A glutamate on a strand of the Paracoccus protein SoxS lay at the heart of this site, offering a nanobody both its backbone and its acidic side chain. All binding effects described here were inferred from computationally predicted structures, and neither structures nor outcomes were measured.

Target sequence: MLALAVSAVPVGSAARAPADGIAPRGLALVMVDRAGCSFCDAWRREILPGYGAHAIGRALPLAVVPIDGPWPDGLVLDRAPQITPSFLILRDRVEIARLEGYPGARHFWAALDDLILAARPRGTG

Starting nanobody: EVQLVESGGGLVQPGGSLRLSCAASGRTFSTYSMAWFRQAPGQEREFVAGINRDGLLKLYADSVRGRFTNSRDNSKNTLYLQMNSLRAEDTAVYYCAATESRGLFVSISPGGYDYWGQGTLVTVSS

Backbone model:
Amino acid sequence: MLALAVSAVPVGSAARAPADGIAPRGLALVMVDRAGCSFCDAWRREILPGYGAHAIGRALPLAVVPIDGPWPDGLVLDRAPQITPSFLILRDRVEIARLEGYPGARHFWAALDDLILAARPRGTG
Amino acid sequence: EVQLVESGGGLVQPGGSLRLSCAASGRTFSTYSMAWFRQAPGQEREFVAGINRDGLLKLYADSVRGRFTNSRDNSKNTLYLQMNSLRAEDTAVYYCAATESRGLFVSISPGGYDYWGQGTLVTVSS
């Protein structure tokens, strides 16, 4: 795994390197985790090693957050996560899409692609 | 809260089609993310298809992708599942599920949904 979290250097006047690994601007994926979660462990074995090599993974810098916290400040979530794993797509720290549950290695990237496509701004509003 | 009632189940031959409906009553249907799950005897509930409140995000289990189409009509407070090319392994009780959400939300876990129907049986048998 390429740990280019260093390359996600904060930009702007309020931005110092975020302690939580989530940039204040742009897209991110938050994987909500819990110890003892077998589907979380499966995701770690099957997806995490290649995450940074995948085109979608490069577009969605990853942060892993324990469900019980501490949660990064300044996130606007649709609802408190209660399912692990959960995958939150954030734009500028605001949740714009969520998939609860891990659909398996074969389908994970397609599921994220579907969320990204649905989240694109529409001309009607 | 919302109450959900599934219908449209029945006996069908392999290769056949069925259309399931989930009628919702109670509060505003258009604020709910919805999904279909199914449960065969002796198995846990399995995700089939999910749809967010405005219908822009649809997700399907791999086993049904290309054969099943999930849709909703918010003016009729109804969720639909069109099932084509049915196979014996599609035999199960099909459940409609719902949870209130603000946007692009789908859960493949039963625990992501607060409200459930009583189910409708689909049997695919030659």

Numbering runs sequentially along each chain, without an antibody scheme. The glutamate was target Glu100. In the starting design, the binder's CDR3 loop paired backbone to backbone with it and with target Arg98, and also reached the target loop carrying Asp78 and Arg79. CDR2 rested against a target helix around Asp114, while binder framework Asp62 formed a salt bridge with target Arg106. Each candidate was made from, and compared with, the best design so far, called the incumbent.

## Candidate 1: L56F and G112V

Binder Leu56 in CDR2 grazed target Ala118 and Arg122, and Gly112 in CDR3 skimmed target Arg79, Ile83 and Glu100. With L56F and G112V, the candidate ranked far lower than the start. It could not be placed reliably on the target. Both changes added bulk, and valine may also have restricted a bend that glycine allowed.

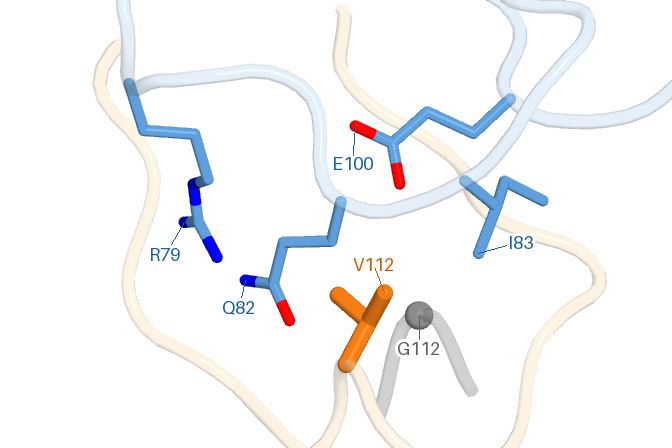
G112V near target Arg79, Gln82, Ile83 and Glu100, with the old side chain gray, the new one orange and target residues blue. Here and below, any dashes link polar atoms that lie close in one sampled model; a bond that most other predictions lack is treated as absent in the text.

## Candidate 2: F105E and I108F

These CDR3 changes replaced Phe105, which lay against target Arg79, Arg98 and Glu100, and Ile108, which contacted target Gly101, Tyr102 and Pro103. Predicted binding was weaker. Binder Glu105 gained a salt bridge to target Arg79 but sat close to the like-charged target Glu100, and binder Thr99 lost its hydrogen bond to that arginine. Phe108 traded target Tyr102 for Leu99. Repulsion may have outweighed the new bridge.

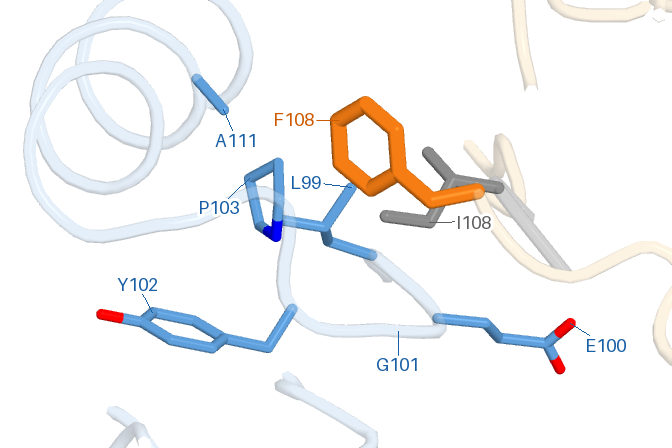
I108F beside target Leu99, Gly101, Tyr102 and Pro103.

## Candidate 3: S101N and S109G

In CDR3, Ser101 brushed target Asp78 and Ser109 leaned on target Ile83. The candidate was predicted to bind much more weakly. Asn101 added nothing, Gly109 kept little contact with the isoleucine, and hydrogen bonds from binder Arg102 to the target Asp78 backbone and from binder Ser107 to target Glu100 disappeared. The loop may have loosened as a whole.

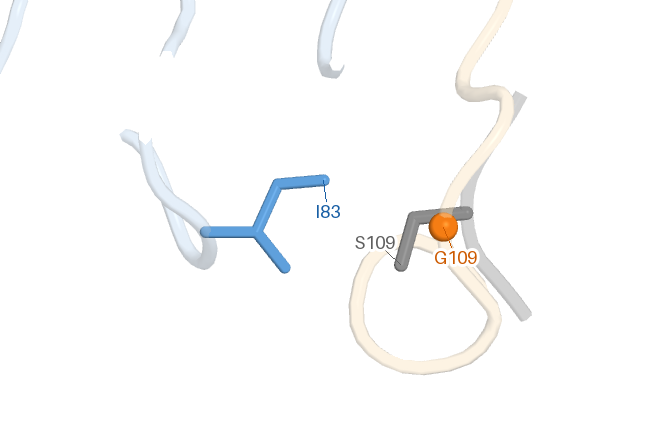
S109G next to target Ile83.

## Candidate 4: F105H and V106I

Binder Phe105 lay among target Arg79, Arg98 and Glu100, while Val106 made backbone hydrogen bonds to the latter two. The candidate ranked higher and became the incumbent. His105 kept the ring's contacts and added a hydrogen bond to target Glu100. Ile106 preserved the backbone pairing, although binder Arg102 lost its bond to the target Asp78 backbone. A polar ring plausibly suited these charged surroundings, but the gain belonged to the pair.

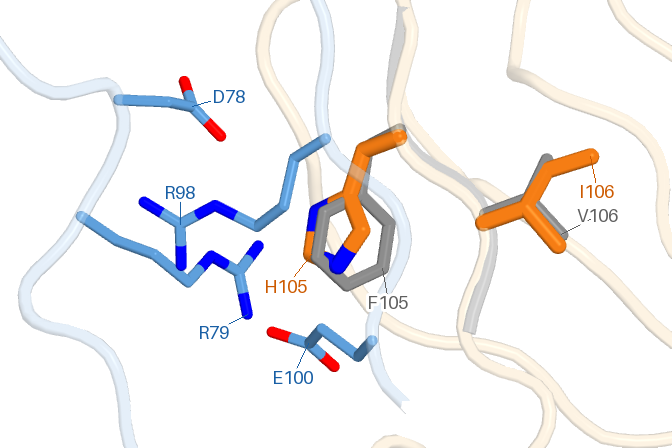
F105H and V106I with target Asp78, Arg79, Arg98 and Glu100.

## Candidate 5: Y32L and L57T

Tyr32 in CDR1 had no persistent contact with the target, whereas Leu57 in CDR2 touched target Asp114, Leu115 and Ala118. This candidate was predicted to bind more tightly, and both changes were carried forward. Leu32 stayed out of contact, and Thr57 reached only the aspartate and leucine. Binder Leu104 gained a backbone hydrogen bond to target Ile96, while Leu59 and His105 lost some packing. The smaller threonine may have let CDR3 settle further along the strand.

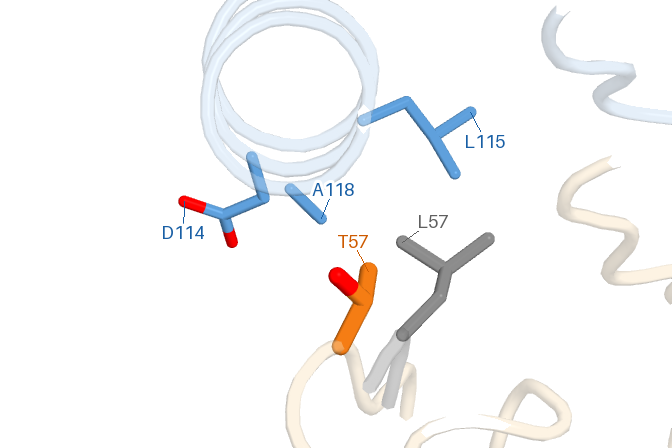
L57T against target Asp114, Leu115 and Ala118.

## Candidate 6: T99N and E100Q

Binder Thr99 hydrogen-bonded to target Arg79, as did the backbone of binder Glu100. Changing both put the candidate far below the incumbent. Gln100 retained the backbone bond, but Asn99 only grazed the arginine. The lost hydrogen bond and the removal of a negative charge near that arginine could each have contributed.

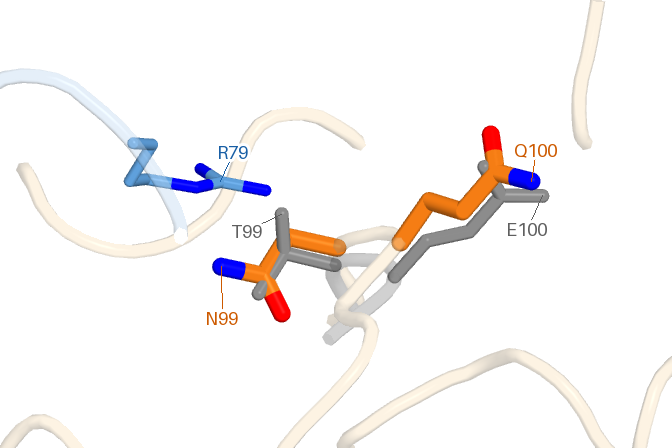
T99N and E100Q beside target Arg79.

## Candidate 7: R102N and I106M

Binder Arg102 in the incumbent formed a salt bridge with target Asp78 and a hydrogen bond to the target Leu77 backbone. Binder Ile106 paired with the strand and touched target Leu99. The candidate ranked lower. Asn102 still hydrogen-bonded to the aspartate but gave up the bridge and the Leu77 bond, while Met106 kept isoleucine's contacts. Lost charge pairing was one possible cost, and methionine's flexibility another.

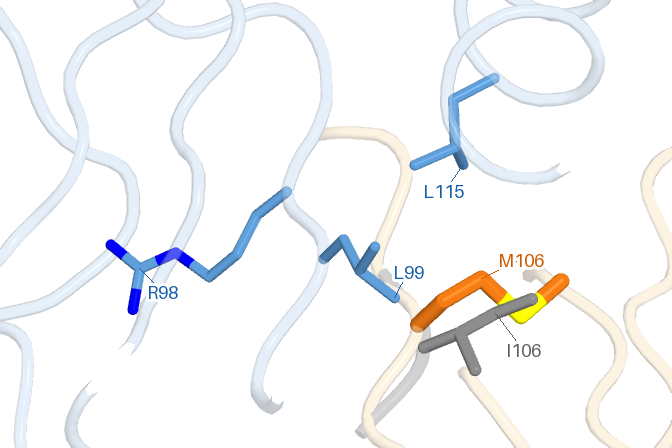
I106M among target Arg98, Leu99 and Leu115.

## Candidate 8: S101E and G112S

Binder Ser101 lightly touched target Asp78 and Arg79, and Gly112 sat just within reach of target Arg79, Ile83 and Glu100. Much weaker binding was predicted. Binder Glu101 found no lasting partner. Ser112 gained a hydrogen bond to target Glu100, but binder Thr57 left the helix and Thr99 lost its bond to target Arg79. The new bond apparently came with an unfavorable shift across the interface.

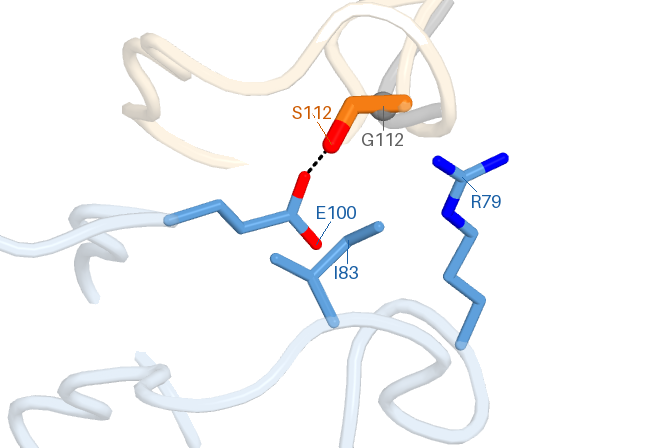
G112S near target Arg79, Ile83 and Glu100.

## Candidate 9: S107D and G112E

Binder Ser107 rested against target Glu100 and hydrogen-bonded to it, and Gly112 lay at the fringe of the same residue. The candidate ranked far lower, with no dependable binding arrangement. Placing two acids beside the target's glutamate probably replaced a hydrogen bond with repulsion.

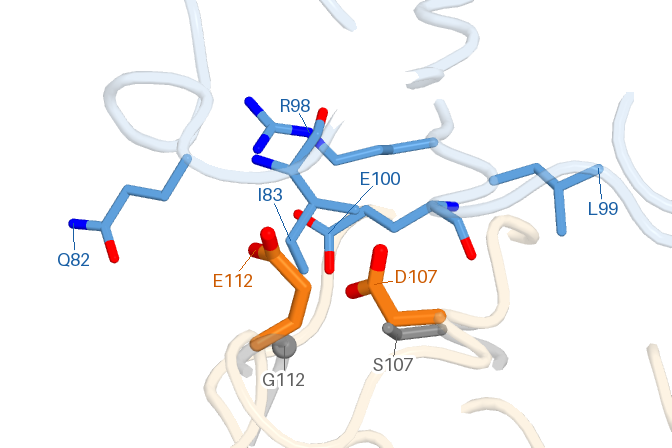
S107D and G112E laid onto the earlier design's pose, near target Ile83, Arg98 and Glu100.

## Candidate 10: T57L and I106F

Binder Thr57 contacted target Asp114 and Leu115, and Ile106 lay against target Leu99. The candidate was predicted to bind far more weakly. Leu57 regained target Ala118 and Phe106 kept the strand pairing, but backbone bonds from binder Leu104 to target Ile96 and from binder Glu100 to target Arg79 were lost. The larger side chains may have pushed CDR3 out of position.

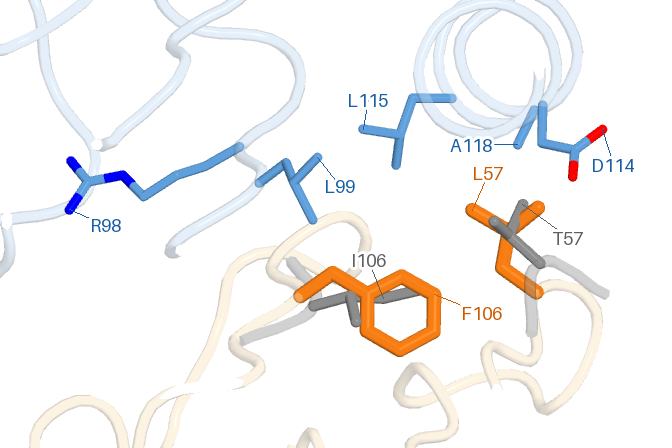
T57L and I106F with target Arg98, Leu99, Asp114, Leu115 and Ala118.

## Candidate 11: S101G and D114G

Both CDR3 residues were peripheral, with binder Ser101 skimming target Asp78 and Arg79 and binder Asp114 only the arginine. The candidate ranked much lower. Gly101 remained faintly in touch with target Asp78, and Gly114 had no regular contact. Such small differences did not explain the drop, though the glycines may have made the loop too flexible.

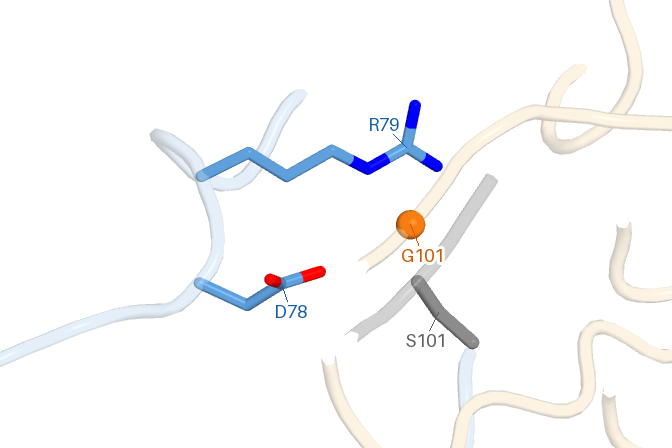
S101G near target Asp78 and Arg79.

## Candidate 12: T99D and L104W

Binder Thr99 hydrogen-bonded to target Arg79. Leu104 made backbone bonds to target Ile96 and Arg98 and nestled among target Ala97, Ala118 and Ala119. The candidate fell far in the ranking, and its placement was uncertain. Tryptophan was probably too large for this space between strand and helix, though the aspartate could have shared the blame.

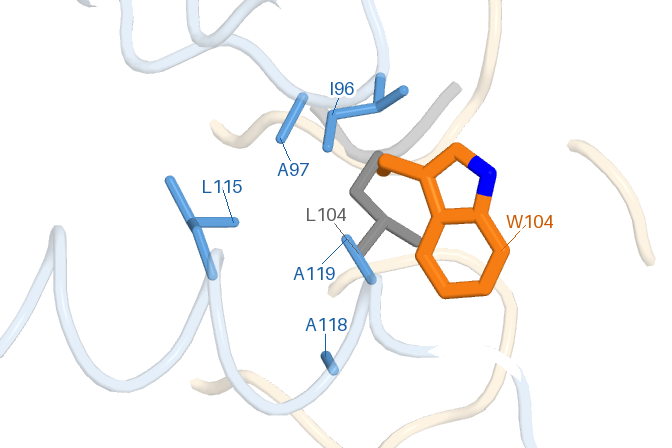
L104W laid onto the earlier design's pose, among target Ile96, Ala97, Leu115, Ala118 and Ala119.

## Candidate 13: G103V and G112A

In CDR3, Gly103 brushed target Asp78 and Ile96, and Gly112 brushed target Arg79, Ile83 and Glu100. The prediction was for weaker binding. Val103 made fuller contact with target Asp78, Glu95, Ile96 and Ala97, while Ala112 added none. Binder Ser107 shifted its hydrogen bond from the target Glu100 side chain to the backbone. The extra contact may not have repaid the strain of replacing glycines.

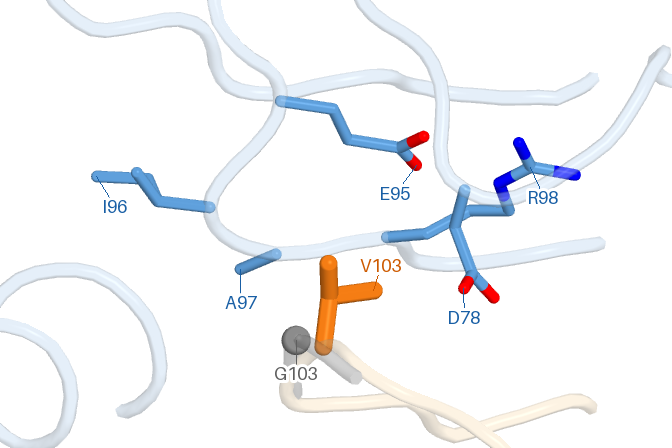
G103V against target Asp78, Glu95, Ile96 and Ala97.

## Candidate 14: L59W and H105D

Leu59 in CDR2 made glancing contact with target Leu99 and Pro103, and binder His105 hydrogen-bonded to target Glu100. This candidate ranked far lower and yielded no trustworthy complex. Like the earlier glutamate at 105, aspartate probably repelled target Glu100, and the tryptophan may have added crowding.

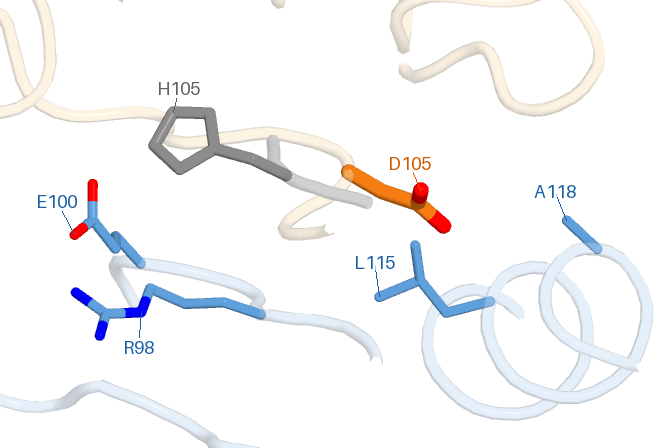
H105D laid onto the earlier design's pose, near target Arg98 and Glu100.

## Candidate 15: T57L and R102Y

Binder Thr57 sat against target Asp114 and Leu115, and Arg102 held its salt bridge to target Asp78. Binding was predicted to be much weaker. Leu57 touched the same helix residues, while Tyr102 merely rested on target Asp78. Binder Thr99 lost its bond to target Arg79, and Leu104 its backbone bond to target Ile96. The latter had been absent whenever position 57 was leucine, suggesting that CDR2 influenced how CDR3 was seated.

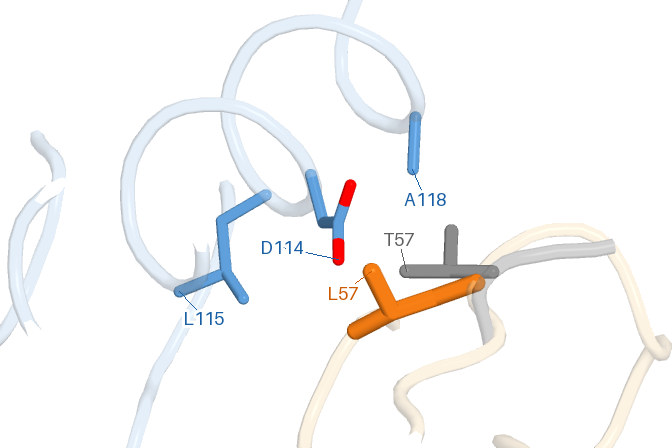
T57L near target Asp114, Leu115 and Ala118, with the old binder laid onto the new pose.

## Candidate 16: N52S and S101T

Asn52 in CDR2 grazed target Leu115 and Ala118, and binder Ser101 grazed target Asp78 and Arg79. The candidate ranked higher and replaced the incumbent. Ser52 withdrew from the target, Thr101 kept serine's light contacts, and binder Leu56 now rested on target Ala118. The contacts explained little, but serine may have made room near the helix, or threonine may have steadied CDR3 while retaining a hydroxyl.

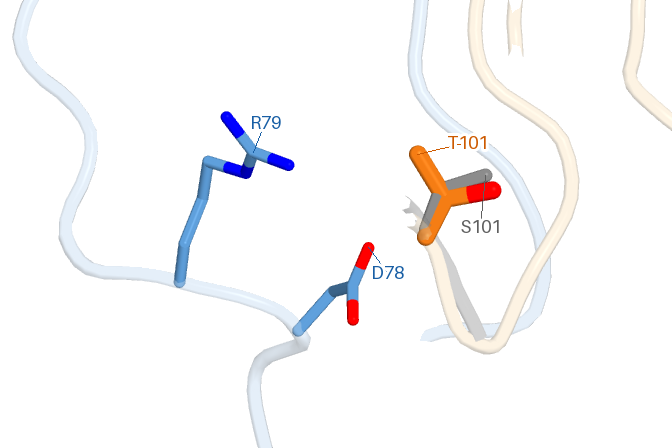
S101T beside target Asp78 and Arg79.

## Candidate 17: L104V and S107N

Binder Leu104 filled the space by target Ala97, Ala118 and Ala119, and Ser107 hydrogen-bonded to target Glu100. The candidate was predicted to bind much more weakly, and no credible pose emerged. Valine may have been too short to fill that space, or asparagine too large for serine's place.

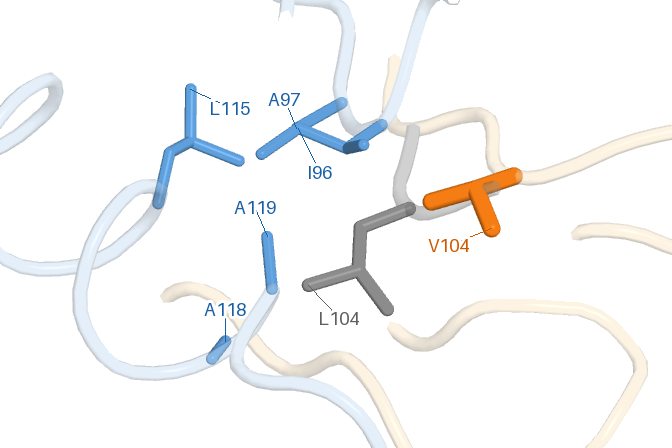
L104V among target Ile96, Ala97, Leu115, Ala118 and Ala119.

## Candidate 18: I106M and S109Y

Binder Ile106 touched target Leu99, and Ser109 touched target Ile83. The candidate ranked below the incumbent. Met106 kept the backbone pairing but lost the leucine contact, Tyr109 extended to target Gly101, and binder Leu56 slipped off target Ala118. Both methionine candidates had ranked lower, consistent with this strand position preferring a compact, branched side chain.

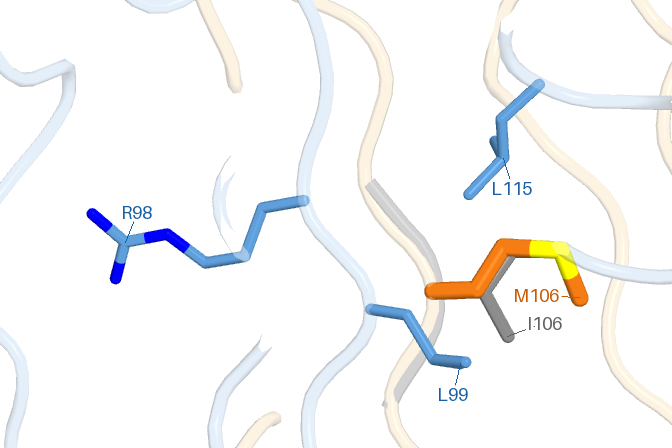
I106M beside target Arg98, Leu99 and Leu115.

## The resulting design

Candidate 16 was the best overall, carrying Y32L, N52S, L57T, S101T, F105H and V106I. It ranked far higher than the start, and its interface was predicted with confidence.

Final nanobody: EVQLVESGGGLVQPGGSLRLSCAASGRTFSTLSMAWFRQAPGQEREFVAGISRDGLTKLYADSVRGRFTNSRDNSKNTLYLQMNSLRAEDTAVYYCAATETRGLHISISPGGYDYWGQGTLVTVSS

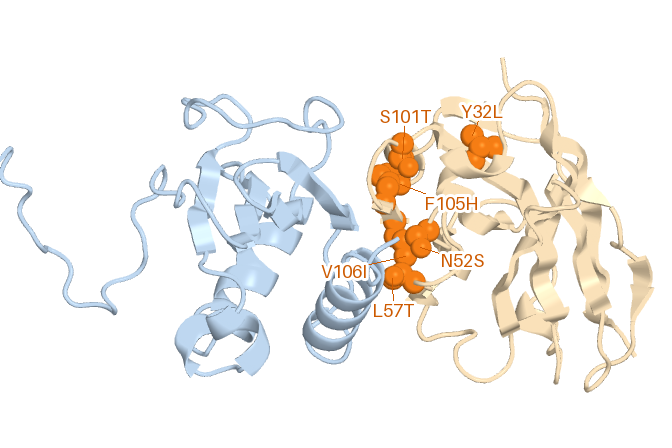
The final complex, with the target pale blue, the binder pale orange and side chains that differ from the start as orange spheres.

## What the target wanted

The predictions favored a CDR3 whose residues 104, 106 and 108 paired backbone to backbone with target Ile96, Arg98 and Glu100. Their preferred side chains were aliphatic: leucine at 104 among the target's alanines, isoleucine at 106 against target Leu99, and isoleucine at 108 by target Gly101 and Tyr102. Target Glu100 was best met by hydrogen-bonding partners, binder His105 and Ser107.

Around this core, the favored binder kept Thr99 and Glu100 by target Arg79, Arg102 by target Asp78, and Ser109 against target Ile83. Threonine at 57 bonded to the backbone of target Asp114, and small hydroxyl side chains occupied 52 and 101. Framework Asp62 and Arg65 engaged the target's Arg106 and His107 loop but were never varied.

Because changes came in pairs, each preference remained an inference. Taken together, the predictions argued against acids near target Glu100, large aromatics along the paired strand, leucine at binder position 57, and any replacement tried for binder Gly112.